# Tuning a minibinder against a Burkholderia tetratricopeptide repeat protein

The target was a tetratricopeptide repeat protein from Burkholderia, or possibly one domain of it: MQTTIVEAEPSRPDHDALARWRRSITWGNRAFDERDYPSAIAHYDAAVSTAESMYGRLDDAEAGTAAWVVAHHNLADTYERLGRDCDQCRHLCAAHARLCDTMNRRGLPIRWQAAAQRHCRRTYAELTHFAARHPDDEAAREACQLGAAGATQGLPRQ

The starting design was a 66-residue minibinder: SMDLYQIYFYIKQNIDKMTKEDWEETKEDLEALLPQYHMFSNVDKRLYKKLLNTIYIKLYGEPAKF

The two are predicted to dock like this:
């Protein structure tokens, strides 16, 4: 049974969760810049855990969706630096699949569906770049099928 | 307002027919995203810089100094 998260003004728990996520990303980025990839992974994993707790619940759907994608994409980028292709793929797929689920039949408020639609362009782009470099990876190829039609369309200028 | 990936796909699909005015408008759209830069992934930050450089080369003949 899907439990609906109460939608209210920004609360102290929401502020605290976002702040925790921000600190994890900041420490992860510092470790990444110093090429301390094991430490970067640990911090980015903490960011994923916090993003998981906020997903579908945070009043700010844009921030919650971004938190999910950024944490996973930073992990994928770190694993790429380490040459750990399977771990890279797993995170690219996790980022994309969650957004596709949100857009389709998750029972979440429309603002979450809209945020997922916007961010799906970035998750699709990164997953397809990986798949092109790893044509033998069936998981990546299958994951690219999700949301493909709308993710690459350029928008006319207004 | 366009997000980072809308700008990326727009340039990719229209690069051969963009006028100087189009490039100037695209520059404004990309620079308007700068307040959001802190919520970019490492990959997004690299894409932002790449697009800014592309725009600057098209408009001014030199890459951006970002």
């Amino acid at each position: 049974m899907q439990t609906t998260i109460v939608e209210a003004e920004p609360s102290r728990p929401d502020h605290d969760a976002l702040a925790r996520w921000r600190r994890s990303i900041t420490w992860g980025n510092r470790a990444f810049d110093e090429r301390d990839y094991p430490s970067a992974i640990a911090h980015y994993d903490a960011a994923v855990s916090t993003a998981e707790s906020m997903y579908g619940r945070l009043d700010d759907a844009e921030a919650g969706t971004a938190a999910w994608v950024v944490a996973h994409h930073n992990l994928a980028d770190t694993y790429e630096r380490l040459g750990r292709d399977c771990d890279q793929c797993r995170h690219l797929c996790a980022a994309h699949a969650r957004l596709c689920d949100t857009m389709n039949r998750r029972g979440l408020p429309i603002r979450w569906q809209a945020a997922a639609q916007r961010h799906c362009r970035r998750t699709y782009a990164e997953l397809t770049h990986f798949a092109a470099r790893h044509p033998d990876d069936e998981a990546a190829r299958e994951a690219c099928q999700l949301g493909a039609a709308g993710a690459t369309q350029g928008l006319p200028r207004q | 307002s366009m997000d980072l990936y809308q700008i990326y796909f727009y340039i990719k699909q229209n690069i051969d027919k963009m006028t100087k005015e189009d490039w100037e408008e695209t520059k404004e759209d990309l620079e308007a995203l700068l307040p959001q830069y802190h919520m970019f992934s490492n990959v997004d930050k690299r894409l932002y810089k790449k697009l800014l450089n592309t725009i600057y080369i098209k408009l001014y003949g030199e890459p951006a100094k970002f």

The site combined nonpolar target residues such as W21 and V70, polar ones such as Y44 and N74, and charged ones including D77, R121 and R122. The binder's first helix lay against target R121, R122 and A125, while a loop and the start of its third helix covered the area around target V70, N74 and D77.

All structures and outcomes described here were computed, and none came from a binding measurement. Each mutant was made from, and compared with, the best design so far, called the template. Target residues are always labelled as such; all others belong to the binder.

## The loop before helix 3 and the face of helix 1

S41Y replaced a small loop serine that rested against target V70. Predicted affinity decreased sharply, and the mutant could not be placed on the target with confidence. The aromatic ring probably needed more room than the site offered.

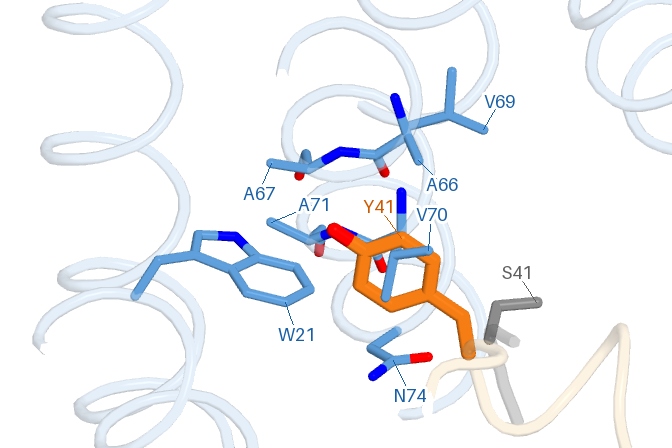
S41Y laid onto the template's pose near target W21, V70 and N74, with the old side chain gray, the new one orange and target residues blue. Throughout, dashed lines are the polar contacts of just the one model drawn; only those that persist from model to model count as bonds in the text.

F40Y added a hydroxyl to the neighboring phenylalanine, which only grazed target V70. The modelled interface deteriorated. Y40 kept that faint contact, while D44 came close to the like charge of target E126. A more polar ring may have suited the loop less well, but the contacts gave no clear cause.

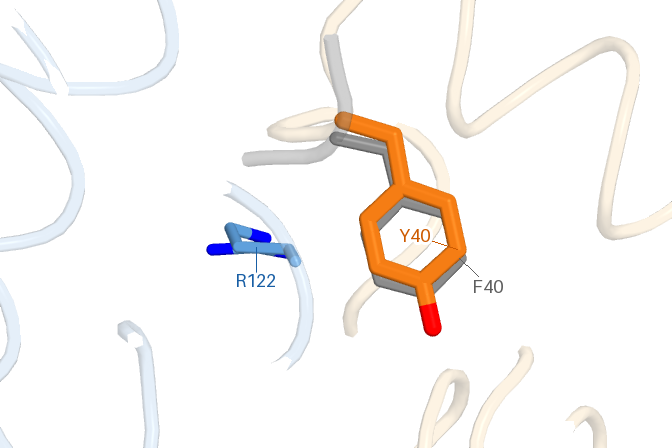
F40Y beside target R122.

F9Y made the same chemical change in helix 1, where F9 leaned on target R121. It was predicted to be tolerated, with no gain, so the template stayed. Y9 brushed target R121, Y124 and A125, suggesting that close packing here mattered little. D44 again approached target E126, so that approach alone was unlikely to explain the F40Y result.

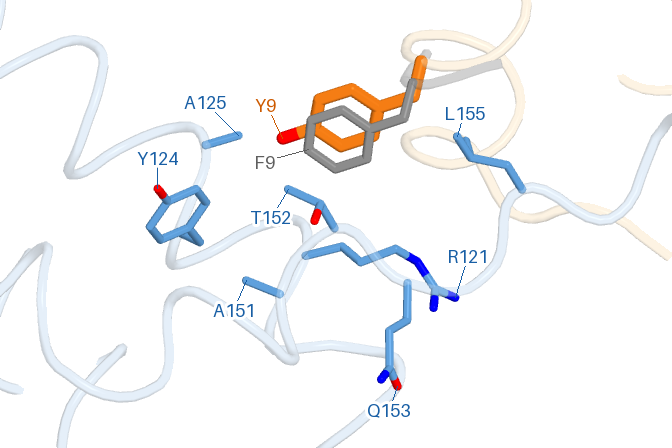
F9Y with target R121, Y124 and A125.

## The junction of the loop and helix 3

R46I removed a helix 3 arginine that formed a salt bridge with target D77 and lay near target R81. By the model, the mutant was far less likely to bind, and no reliable pose emerged. Losing the bridge apparently outweighed any relief from repulsion between the two arginines.

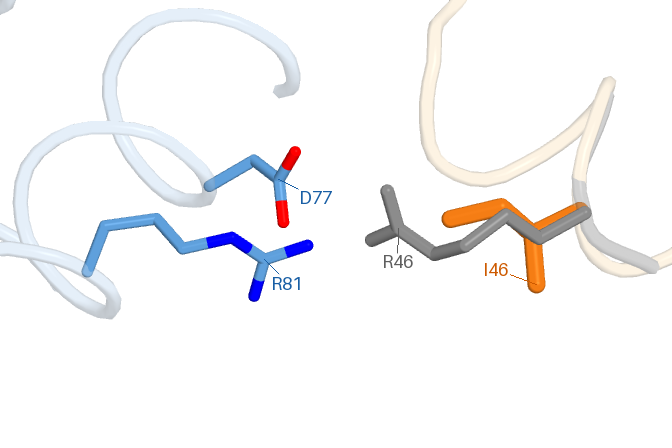
R46I laid onto the template's pose beside target D77 and R81.

S41T kept the hydroxyl of the serine against target V70 and added a methyl group. This was expected to reduce affinity greatly, and the binder's placement became uncertain. Since the hydroxyl remained, the extra branch was the likely problem, either crowding the target or straining the loop.

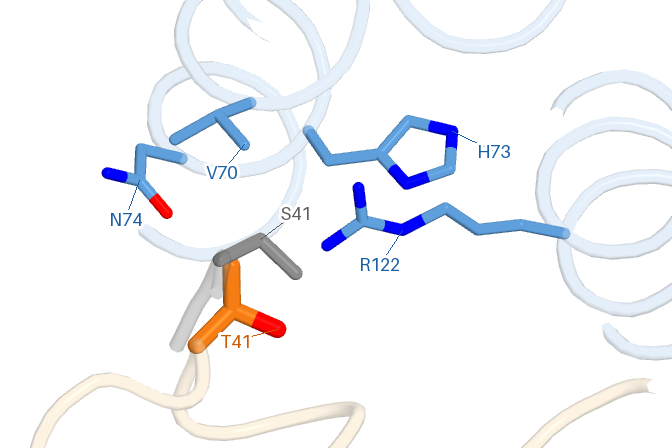
S41T among target V70, H73, N74 and R122.

R46T put a short polar residue in place of the arginine paired with target D77. The modelled interface deteriorated severely, leaving no dependable arrangement. Threonine can form hydrogen bonds, but it presumably lacked the charge and reach that this pairing required.

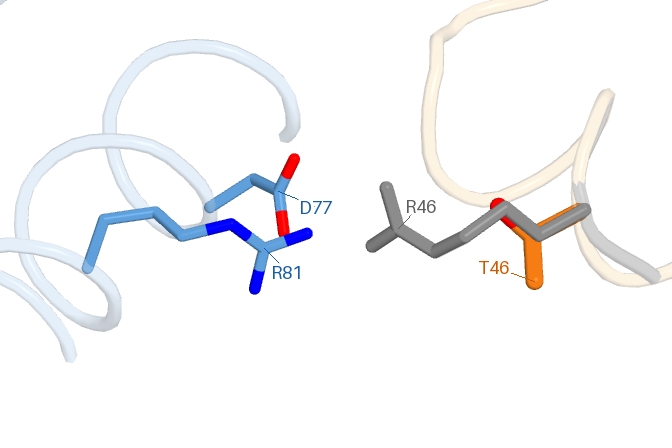
R46T overlaid on the template's pose, with target D77 and R81.

N42Q lengthened an asparagine at the start of helix 3 that hydrogen-bonded to target Y44 and, through a backbone bond, to target N74. The mutation was predicted to be highly damaging, and no convincing complex formed. Glutamine carries the same amide one carbon farther out, so the exact position of that group probably mattered.

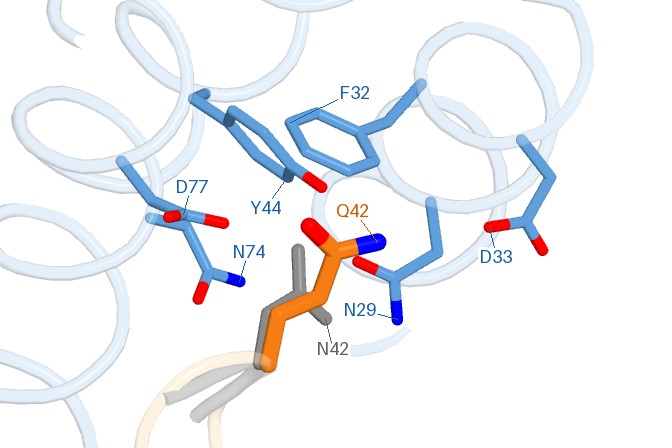
N42Q laid onto the template's pose near target N29, Y44 and N74.

S41V offered target V70 a nonpolar neighbor in place of the serine touching it. Predicted affinity decreased steeply, with no well-defined pose. Valine branches close to the backbone, as threonine does, and any hydrophobic benefit seemed unable to pay for that bulk.

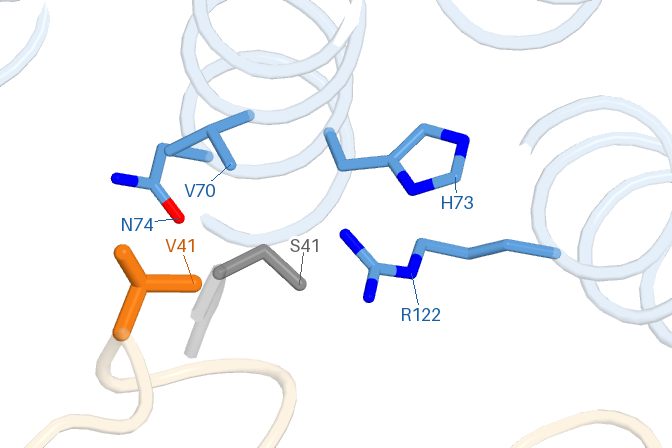
S41V with target V70, H73 and N74.

S41L exchanged the same serine beside target V70 for a side chain that branches farther out. The model rated this mutant much less likely to bind and could not position it reliably. Together with tyrosine, threonine and valine, leucine pointed to a limit on size, wherever the branch lay.

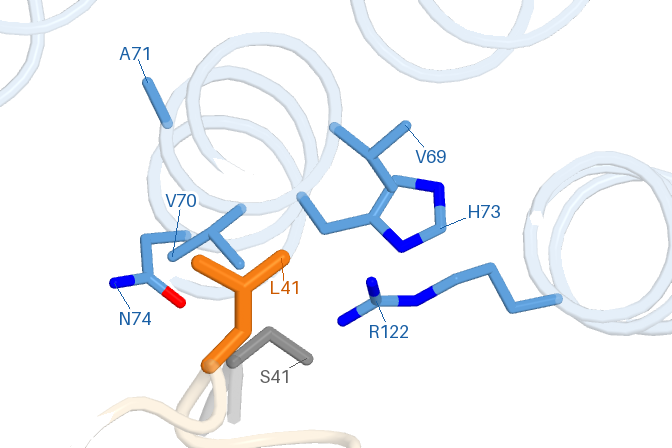
S41L overlaid on the template's pose among target V70, H73 and N74.

N42Y swapped the asparagine bonded to target Y44 and N74 for an aromatic residue. It was expected to reduce affinity drastically, and the binding mode was left unresolved. Like glutamine, tyrosine was probably too long to reproduce asparagine's hydrogen-bond geometry.

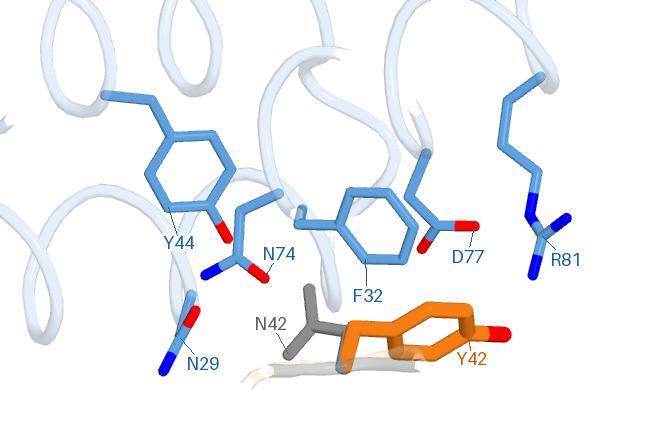
N42Y laid onto the template's pose near target F32, Y44 and N74.

## The N-terminus and helix 1

D3N neutralized an aspartate in the N-terminal loop that made a salt bridge with target R121. The change was predicted to be severely damaging, and the binder had no trustworthy placement. Because asparagine nearly matches aspartate in shape, the lost charge was the likeliest cause.

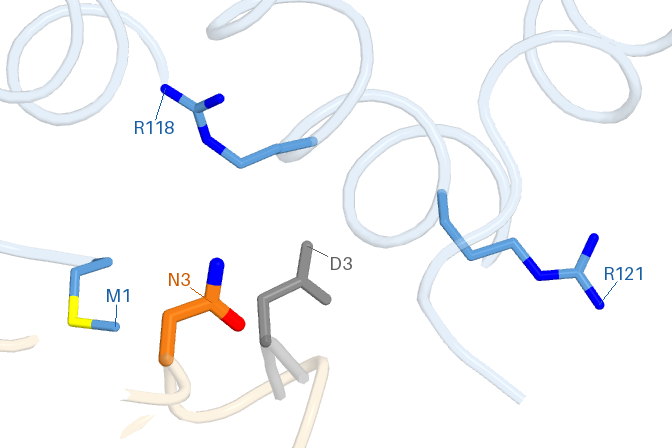
D3N with target M1, R118 and R121.

M2I altered the adjacent methionine, which had only a glancing contact with target R157. Predicted affinity decreased. I2 and Y10 both settled against target L155, and F9 against target A125, but M39 lost its packing with target W21. That loss may have outweighed the gains, a reminder that added contacts need not make a better interface.

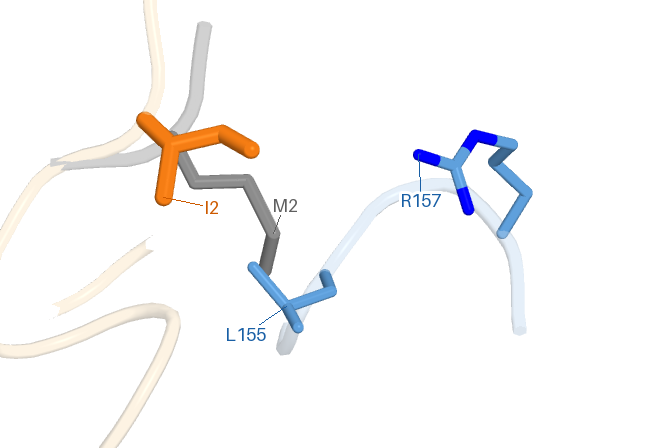
M2I beside target L155 and R157.

F9D replaced the helix 1 ring lying against target R121 with a short acid. The modelled interface improved, and this mutant became the template. D9 had no consistent contact with the target, although N42 now also packed against target N74. The contacts did not directly explain the gain; a negative charge may have suited the arginine-rich surroundings, or removing the ring may have let the binder seat better.

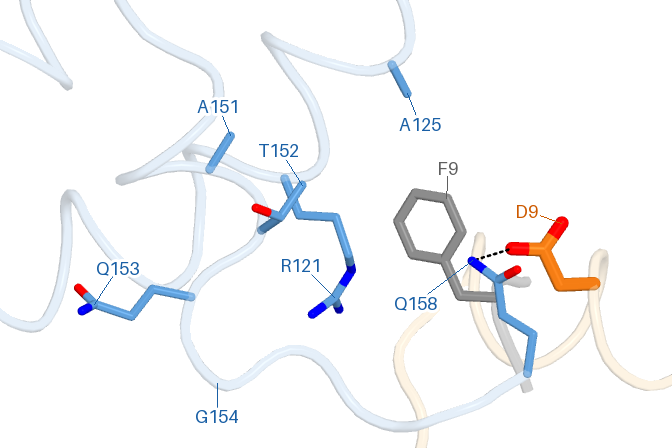
F9D with target R121, A125 and T152.

## The nonpolar patch and the flanking salt bridges

On the F9D template, F40M substituted a flexible chain for the ring that skimmed target V70. Predicted affinity was essentially unchanged, and the mutation was not kept. M40 touched target V70 just as lightly, suggesting that an aromatic ring was unnecessary here.

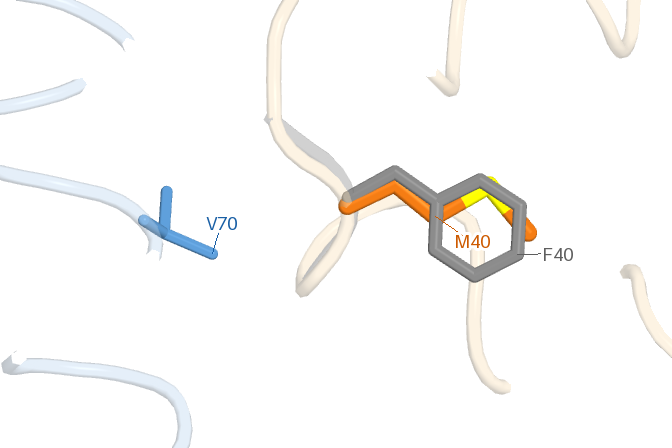
F40M next to target V70.

R46W placed a large ring where arginine bridged to target D77, near target R81. By the model, binding became far less likely, with no credible pose. Aliphatic, polar and aromatic replacements had now fared alike, which implicated the positive charge they all lacked.

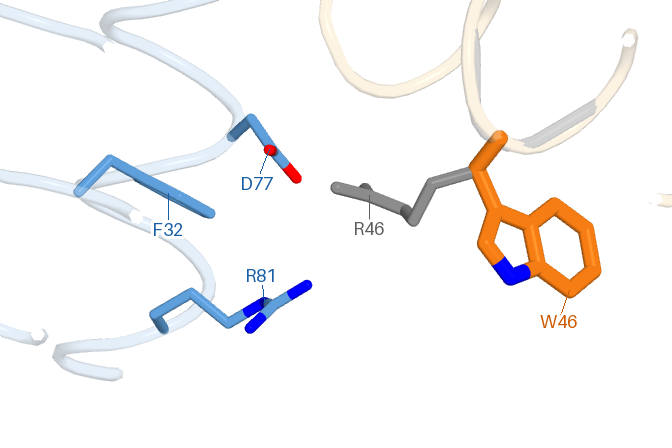
R46W laid onto the template's pose near target F32, D77 and R81.

D3E extended the acid paired with target R121 by one carbon. It was predicted to be tolerated without benefit, so D3 stayed. E3 preserved the salt bridge. Set beside D3N, this suggested that the position depended on charge more than on length.

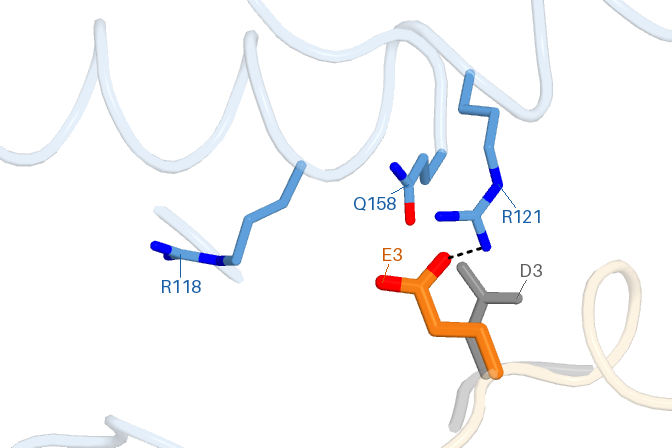
D3E with target R118, R121 and Q158.

M39E introduced a charge at the loop methionine nestled against target W21 and A66. It was expected to reduce affinity. E39 formed a salt bridge with target R22 but gave up the nonpolar packing, and N42 lost its packing against target N74. The new ion pair apparently could not replace methionine's hydrophobic fit.

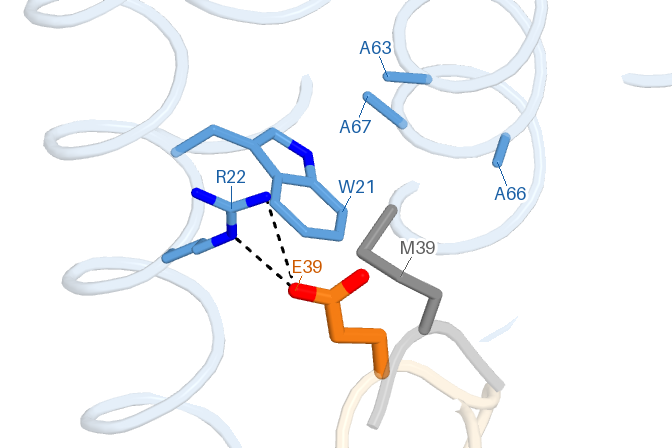
M39E among target W21, R22, A66 and A67.

D44E lengthened the helix 3 aspartate that formed a salt bridge with target R122. Predicted affinity increased, and the mutation joined F9D in the template. E44 retained the bridge, while M39 gained a backbone hydrogen bond to target R122 and N42 gained a hydrogen bond to target N29. The longer acid plausibly held the arginine in a position that let the neighboring residues fit more closely.

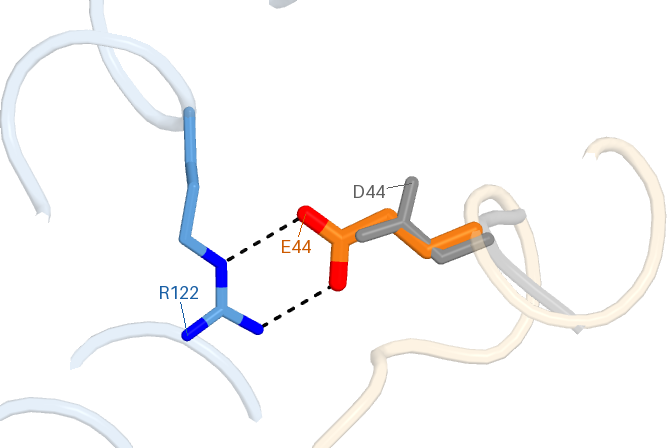
D44E beside target R122.

F40L changed the loop phenylalanine, which in this template lightly touched target V70 and R122. The modelled interface neither improved nor deteriorated, and F40 was retained. L40 made the same marginal contacts, consistent with a position that accepted several nonpolar shapes.

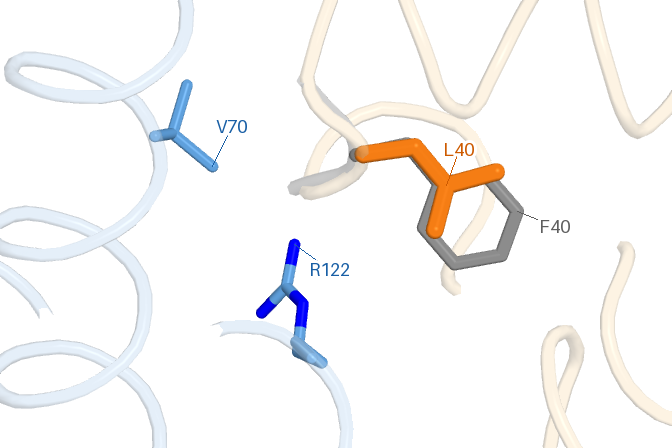
F40L with target V70 and R122.

## The interface as a whole

The best design was F9D/D44E, which by the model was far more likely to bind than the starting design and had a confidently predicted interface: SMDLYQIYDYIKQNIDKMTKEDWEETKEDLEALLPQYHMFSNVEKRLYKKLLNTIYIKLYGEPAKF

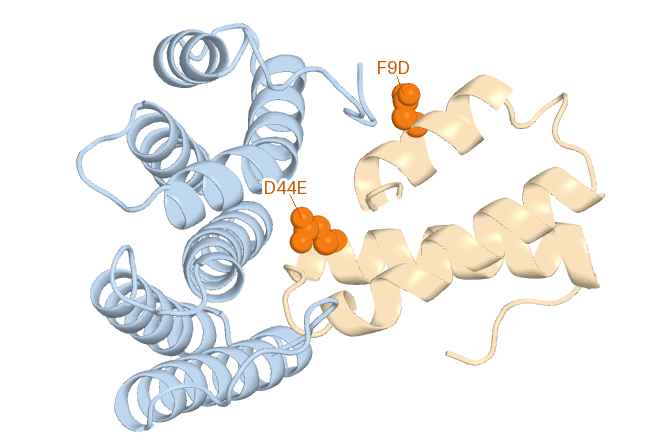
The whole final complex, with the target pale blue, the binder pale orange and the F9D/D44E side chains as orange spheres.

The predictions favored a binder held by salt bridges: an acid of either length at position 3 for target R121, glutamate over aspartate at 44 for target R122, and arginine at 46 for target D77. In helix 1, they preferred aspartate to an aromatic ring at position 9. Y5, Q6 and Y8 in that helix, and V43 in helix 3, also contacted the target but were never varied.

Around the start of helix 3, the predictions favored a precise fit: methionine at 39 against target W21, A66 and A67, a small serine at 41, and asparagine at 42 hydrogen-bonded to target N29, Y44 and N74. Position 40 accepted phenylalanine, methionine or leucine. By the model, the changes most worth avoiding were added bulk at 41 or 42 and loss of charge at 3 or 46, with smaller penalties for glutamate at 39, tyrosine at 40 and isoleucine at 2.